# Nanobody mutations against a DUF2007 domain-containing protein

The target, a DUF2007 domain-containing protein from Maricaulales: MKEIIRTNDVVFLSYAEMVLRDAGLHPVIFDNHSSVLDGSVIAIQRRLMVLDEEENEARETVLAIKKEYDTDND

The starting nanobody, numbered sequentially rather than by an antibody scheme: QVKLEESGGGLVQAGRSLRLSCAASEHLSSFKLMGWFRQAPGKERESVAVIVMSSGRTSYADSVKGRFTISRDNAKKTLYLQMNSLKPEDTAVYYCAAHRSRSSSSLSWGQGTQVTVSS

Here is the predicted structure of the unmutated complex.
């Protein structure tokens, strides 16, 4: 599998996963636990992964999402 | 500091509907992305529905597609979740979340509203 996104922005990550699934891709999210001492999640980064053959389409889709997401004025 | 306040939760029978509200302390145009999340006891928080504020594009978790609708009222600074055909598995604390347009670490959460669906 190929890593497309690594972030702690769970809202963006969830949106990207939903859009990729709607496009017929197979995203999977892996947790990357780095430090959880008291049940608080401080440094968790999550990884959005796709099948190896989906990498190019997934990266283009995420790029389009970021362009739409980063537009301040419609 | 952005404040988000959820309301509209409660105890309802399966098959009925609820509408959740998330009132924001500032205009919704300040956010690039807003969404609803939920967390059932003993489970991880999961995404339910997300809306891109610039385009109005929405996406839903498979488990709620066709039953839940995210929407907004910019004049009232409020995000909504219409939840139809509720099931016991929809029982959770529902959270509103928003990501600002100008800050890299600007994810904001509400305090949550409890939804309990009885059979």
């Amino acid at each position: 599998m190929k890593e497309i996104i690594r972030t702690n922005d769970v809202v963006f990550l969830s949106y990207a996963e939903m859009v990729l699934r709607d496009a017929g891709l197979h995203p999977v999210i892996f947790d990357n636990h780095s430090s959880v001492l008291d049940g608080s999640v401080i440094a968790i980064q999550r990884r959005l992964m796709v099948l190896d053959e989906e990498e190019n389409e997934a990266r283009e889709t995420v790029l389009a999402i970021k362009k739409e997401y980063d537009t301040d004025n419609d | 500091q952005v404040k988000l306040e959820e309301s509209g939760g409660g105890l309802v029978q399966a098959g009925r509907s609820l509408r959740l509200s998330c009132a924001a302390s500032e205009h919704l145009s300040s956010f690039k992305l807003m969404g609803w999340f939920r967390q059932a006891p003993g489970k991880e928080r999961e995404s339910v529905a997300v809306i891109v504020m610039s385009s109005g594009r929405t996406s839903y978790a498979d488990s709620v597609k066709g039953r839940f609708t995210i929407s907004r009222d910019n004049a009232k600074k409020t995000l909504y979740l219409q939840m139809n055909s509720l099931k016991p598995e929809d029982t959770a604390v529902y959270y509103c979340a928003a990501h600002r347009s100008r800050s890299s670490s600007s994810l904001s959460w509400g305090q949550g509203t409890q939804v309990t669906v009885s059979s």

None of these binders was made or tested, and all structures and binding effects are predictions.

Variant 1. After V52→Y, in CDR2, the binder was predicted to bind more loosely than the starting design. The mutation replaced a small branched side chain with a large aromatic one. Neither design had a reliable pose on the target, so no contact could explain the loss.

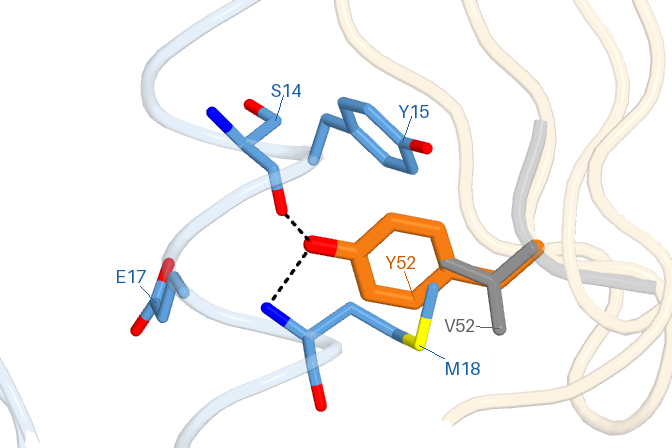
V52→Y near target S14, Y15, E17 and M18, with the old binder laid onto the new pose, the old side chain in gray, the new one in orange and target residues in blue. In every panel, a dashed line is a polar contact in that particular model; the discussion ignores those that don't recur across predictions.

Variant 2. Compared with the starting design, the binder carrying V50→S/S59→H showed a loss of predicted affinity. These CDR2 mutations made one position more polar and the other bulkier. The pose remained uncertain, and their effects could not be separated.

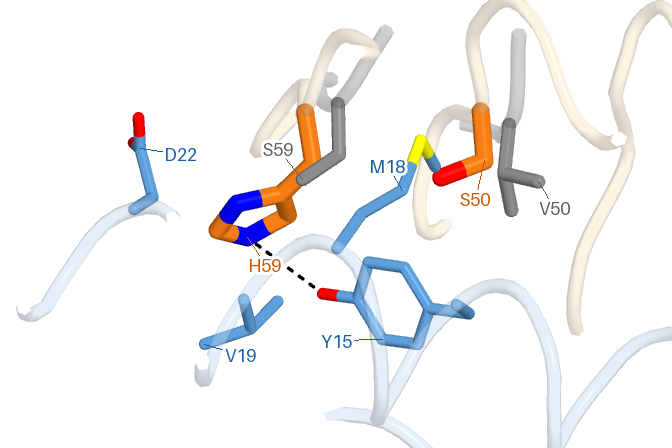
V50→S/S59→H, with target Y15, M18, V19 and D22.

Variant 3. In the model, S59→T moved binding neither up nor down to any clear degree. Threonine keeps serine's hydroxyl and adds a methyl group, and this modest change left the binder's placement unresolved.

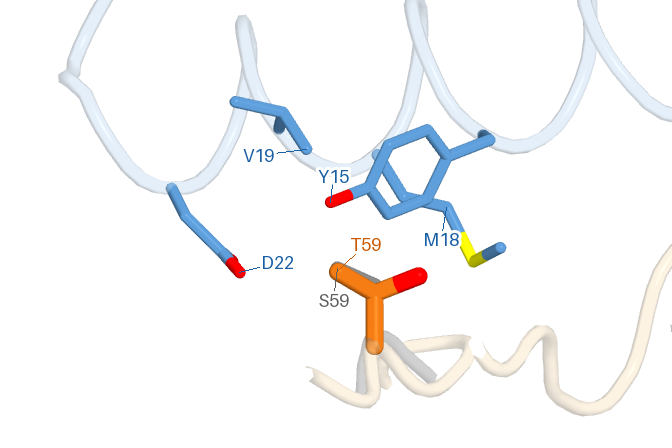
S59→T, with target Y15, M18, V19 and D22.

Variant 4. The mutation was V52→R, and the predicted effect was destabilizing for binding. A long, positively charged side chain might seem suited to an acidic target, but no dependable pose emerged in which to judge its partners.

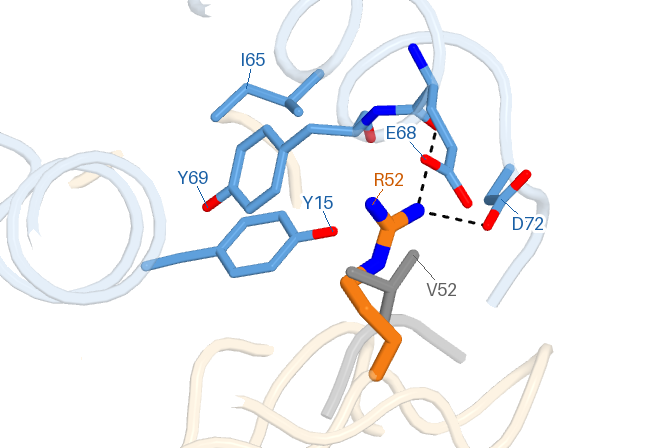
V52→R, with target Y15, I65, E68, Y69 and D72.

Variant 5. Predicted binding after S55→H was reduced. This put an imidazole ring in place of a small hydroxyl side chain in CDR2. With the pose still unsettled, the cause was unclear.

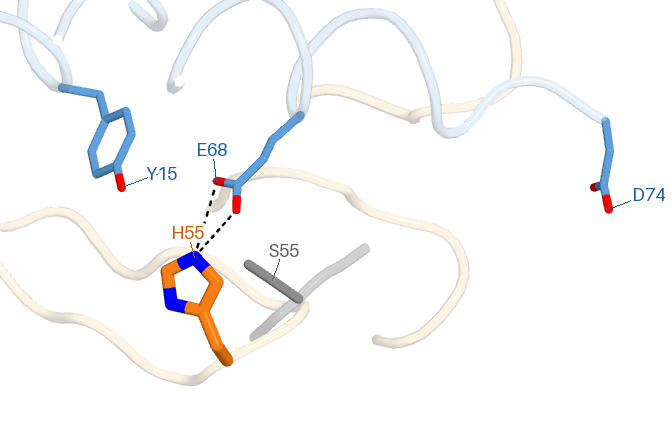
S55→H, with target Y15, E68 and D74.

Variant 6. After V52→W, the binder was expected to bind more loosely. Tryptophan offers a broad nonpolar surface but needs room. Like tyrosine and arginine at this position, it gave no trustworthy pose to interpret, and the starting design remained the best so far.

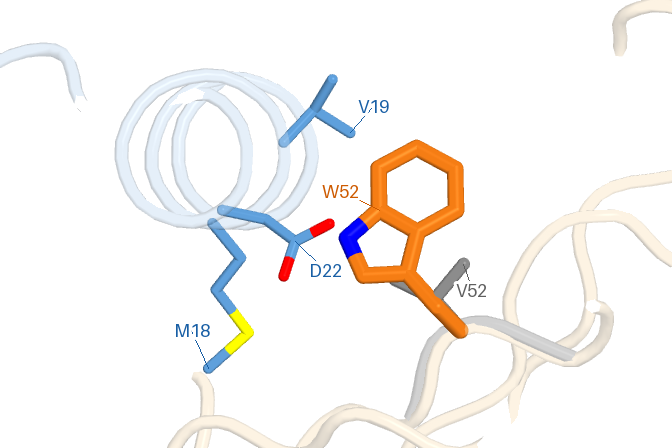
V52→W near target M18, V19 and D22, with the old binder laid onto the new pose.

Variant 7. Compared with the starting design, the binder carrying H99→D/L107→V, both in CDR3, showed a large gain in predicted affinity. A well-defined pose appeared where there had been none. Binder D99 packed against target D9 and Y69 and hydrogen-bonded to Y69, while binder V107 also lay against target D9. The hydrogen bond and packing may have outweighed the repulsion between the neighboring aspartates, although this variant could not credit either mutation alone. Both were carried forward.

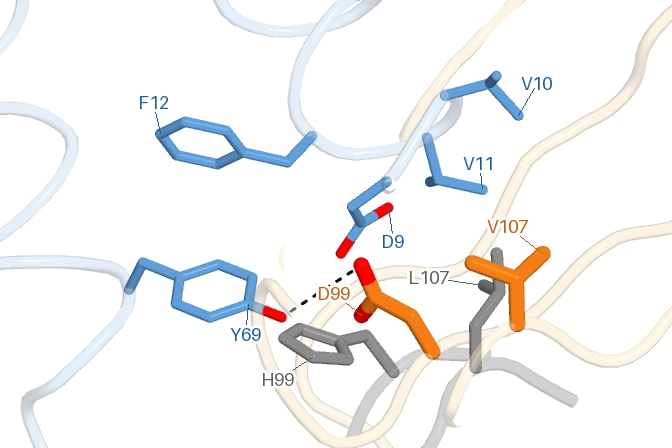
H99→D/L107→V, with target D9, V10, V11, F12 and Y69.

Variant 8. In the model, A97→K moved binding downward relative to the best design so far. The alanine, at the base of CDR3, had only grazed target V11. With lysine the binder took a different pose, which placed the new positive charge near target R21. A long, charged side chain probably fitted poorly beside the nonpolar V11.

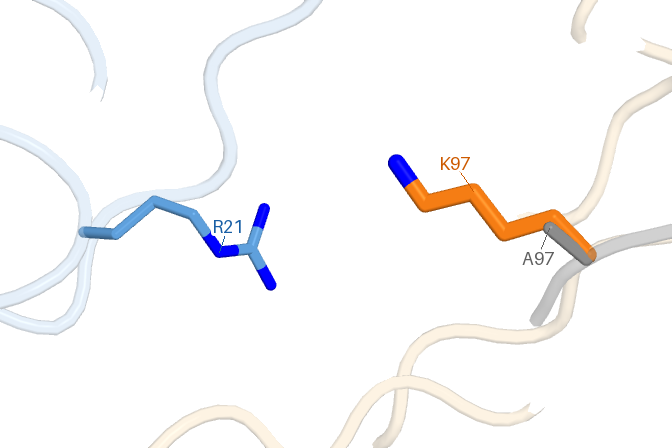
A97→K near target R21, with the old binder laid onto the new pose.

Variant 9. The mutations were S59→E/S104→G, and the predicted effect was strongly destabilizing for binding. Binder S59 had rested on target Y15 and M18, and S104, in CDR3, on target N8. Neither replacement kept a stable contact. The pose shifted, and binder D99 lost its packing on target D9 and Y69. A charge against a nonpolar helix face and the removal of a contacting side chain were both plausible causes.

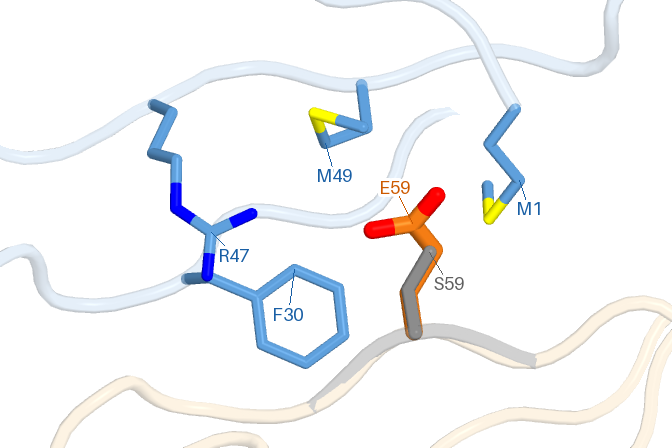
S59→E near target M1, F30, R47 and M49, with the old binder laid onto the new pose.

Variant 10. Predicted binding after S59→P was greatly improved. Proline packed on target Y15 and M18, as serine had. Elsewhere, hydrogen bonds appeared from the binder's S29 backbone to target N73, from binder K32 to the target's T71 backbone, and from binder R57 to target Y15. Proline's nonpolar ring may have suited this helix face better than a hydroxyl, and its rigidity may have helped seat the neighboring loops. P59 was carried forward.

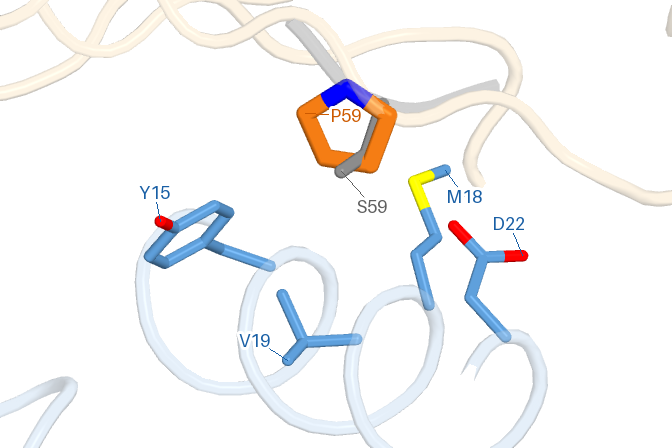
S59→P, with target Y15, M18, V19 and D22.

Variant 11. After L33→Y, in CDR1, the binder was predicted to bind much more loosely. Tyrosine touched the same target residues as leucine: V11, F12, Y15 and Y69. Binder F37 and V50 even gained packing on target V10 and S14, respectively. However, binder S29 and F31 lost their backbone hydrogen bonds to target N73, and binder K32 lost its bond to T71. The larger ring probably crowded this hydrophobic cluster and displaced CDR1 from the target's C-terminal tail.

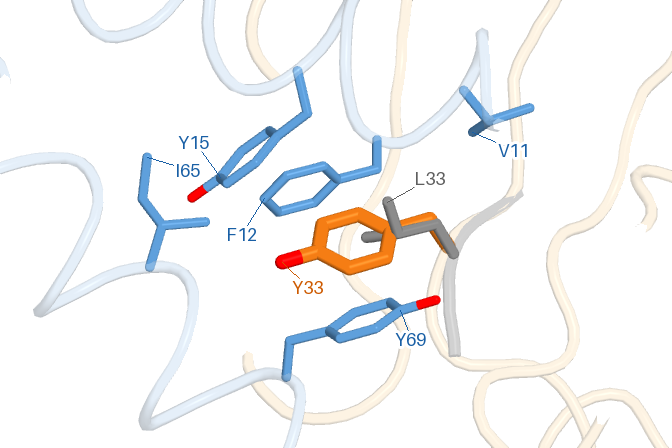
L33→Y, with target V11, F12, Y15, I65 and Y69.

Variant 12. Compared with the best design so far, the binder carrying D99→G/S101→A showed a large loss of predicted affinity. Both CDR3 positions had hydrogen-bonded to target Y69, S101 through its backbone. G99 made no lasting contact, and A101 only brushed target D9 and Y69. CDR1 again lost its bonds to the target's tail, and new contacts, including one between binder S54 and target D72, did not compensate. Losing the hold on Y69 probably cost more than relieving the repulsion with D9 gained, though neither mutation was isolated.

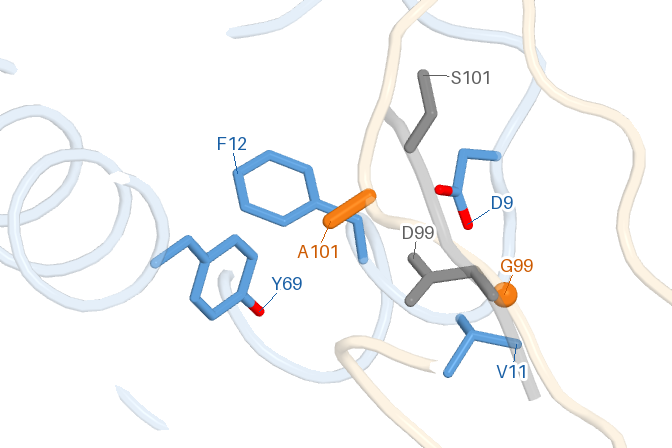
D99→G/S101→A, with target D9, V11, F12 and Y69.

Variant 13. In the model, R57→N, in CDR2, left binding about level. Asparagine kept the hydrogen bond to target Y15 but gave up arginine's salt bridge with target E68. Binder S55 gained packing on E68, while binder L33 lost its packing on Y15. The salt bridge therefore seemed dispensable, and R57 was retained.

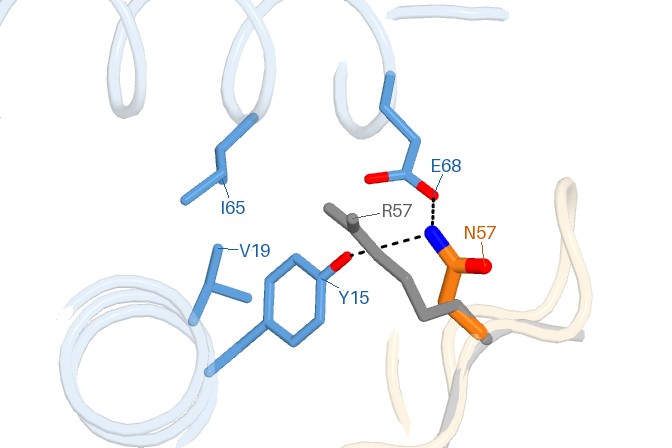
R57→N, with target Y15, V19, I65 and E68.

Variant 14. The mutation was K32→R, in CDR1, and the predicted effect was roughly neutral for binding. Like lysine, arginine packed on target Y69 and hydrogen-bonded to the backbone of target T71. It also added a salt bridge with target D72. Charge pairs at the edge of an interface often contribute little because water competes for both partners, which may have applied here. K32 stayed.

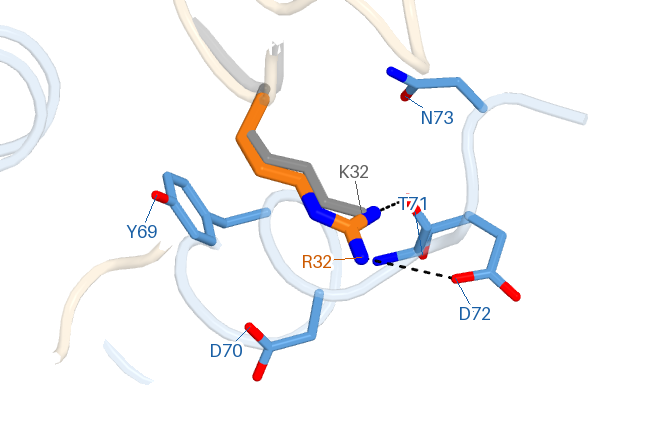
K32→R, with target Y69, D70, T71, D72 and N73.

Variant 15. Predicted binding after V52→M was improved. Valine had packed on target Y15 and E68, and methionine reached Y69 as well. Binder F37 gained packing on target V10, and binder R57 on target Y15 and V19, although binder K32 lost its bond to target T71. A flexible, uncharged side chain probably filled the space between the target's tyrosines well. Tyrosine, tryptophan and arginine may have been too bulky or too polar, but they were tried in the starting design, so the comparison was indirect. M52 was carried forward.

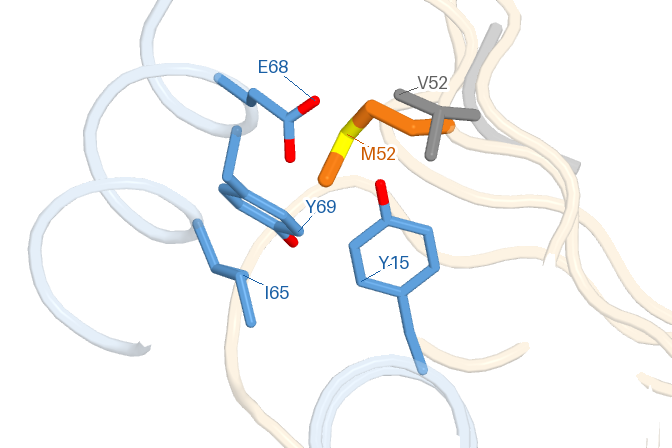
V52→M, with target Y15, I65, E68 and Y69.

Variant 16. After S103→R, in CDR3, the binder was expected to bind much as before. Serine had made only glancing contact with target N8 and D9, and arginine found no steady partner despite the nearby acid. Binder F37 lost its packing on target V10 without a clear penalty. Position 103 appeared peripheral, and serine was kept.

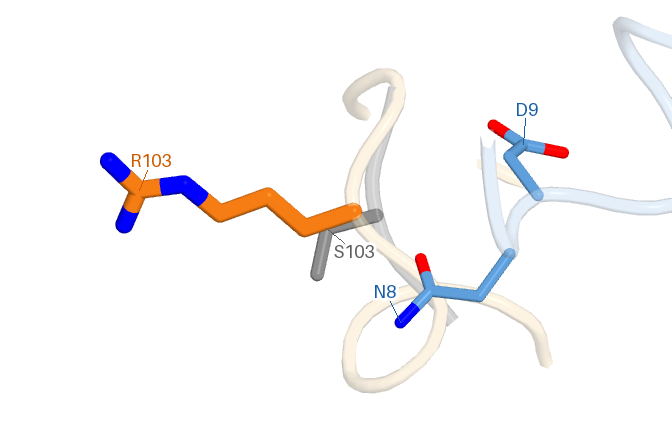
S103→R, with target N8 and D9.

Variant 17. Compared with the best design so far, the binder carrying D99→H, which restored the starting residue, showed a loss of predicted affinity. Histidine packed on target V11 and Y69 and removed the like-charge pairing with target D9, but it lost the hydrogen bond to Y69 and the packing on D9. Binder R102 also came near the similarly charged target K66, and binder F37 lost its packing on target V10. This single mutation showed that the model preferred aspartate here, possibly for its bond to Y69.

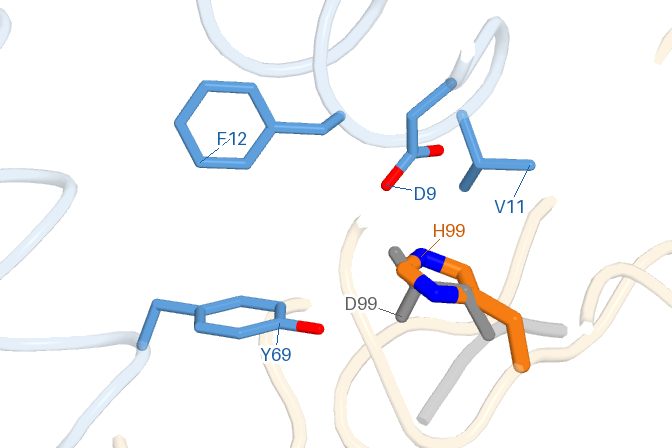
D99→H, with target D9, V11, F12 and Y69.

The best design overall was variant 15, carrying V52→M/S59→P/H99→D/L107→V. It had a confidently modelled interface and was predicted to bind far better than the starting design.

Its sequence: QVKLEESGGGLVQAGRSLRLSCAASEHLSSFKLMGWFRQAPGKERESVAVIMMSSGRTPYADSVKGRFTISRDNAKKTLYLQMNSLKPEDTAVYYCAADRSRSSSSVSWGQGTQVTVSS

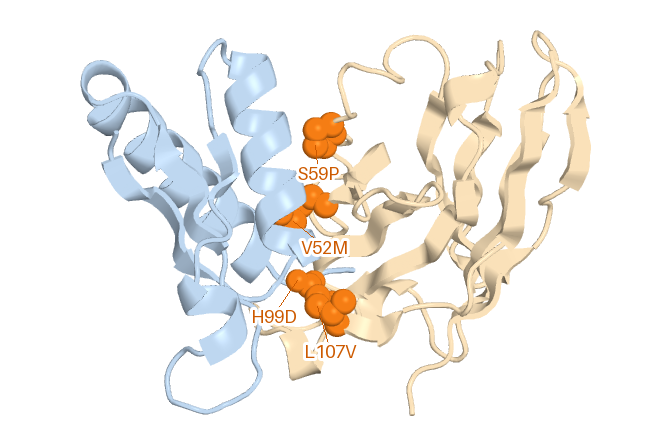
The whole final complex, with the target in pale blue, the binder in pale orange and the side chains that differ from the start as orange spheres.

For this target, the predictions favored nonpolar side chains of moderate size against the helical surface formed by V10, V11, F12, Y15, M18, V19 and Y69. On the binder, that meant leucine at 33 in the central cluster, methionine at 52 against the tyrosines, and proline at 59 against target Y15, M18 and V19. Binder F37, V50, V107 and W109 completed the packing.

The favored polar contacts centered on target Y69, which hydrogen-bonded with an aspartate at binder position 99 and with the backbone of binder S101 and R102. Around this core, the CDR1 backbone held target N73, binder S104 held target N8, and either arginine or asparagine at binder position 57 bonded to target Y15.

The predictions argued against tyrosine at binder position 33, lysine at 97 and histidine at 99, and against the pairs S59→E/S104→G and D99→G/S101→A. Aromatics or arginine at 52, histidine at 55 and V50→S/S59→H were also disfavored, though only in the starting design. Adding or removing a peripheral salt bridge changed little, so the model appeared to reward close fit and well-placed hydrogen bonds more than charge matching.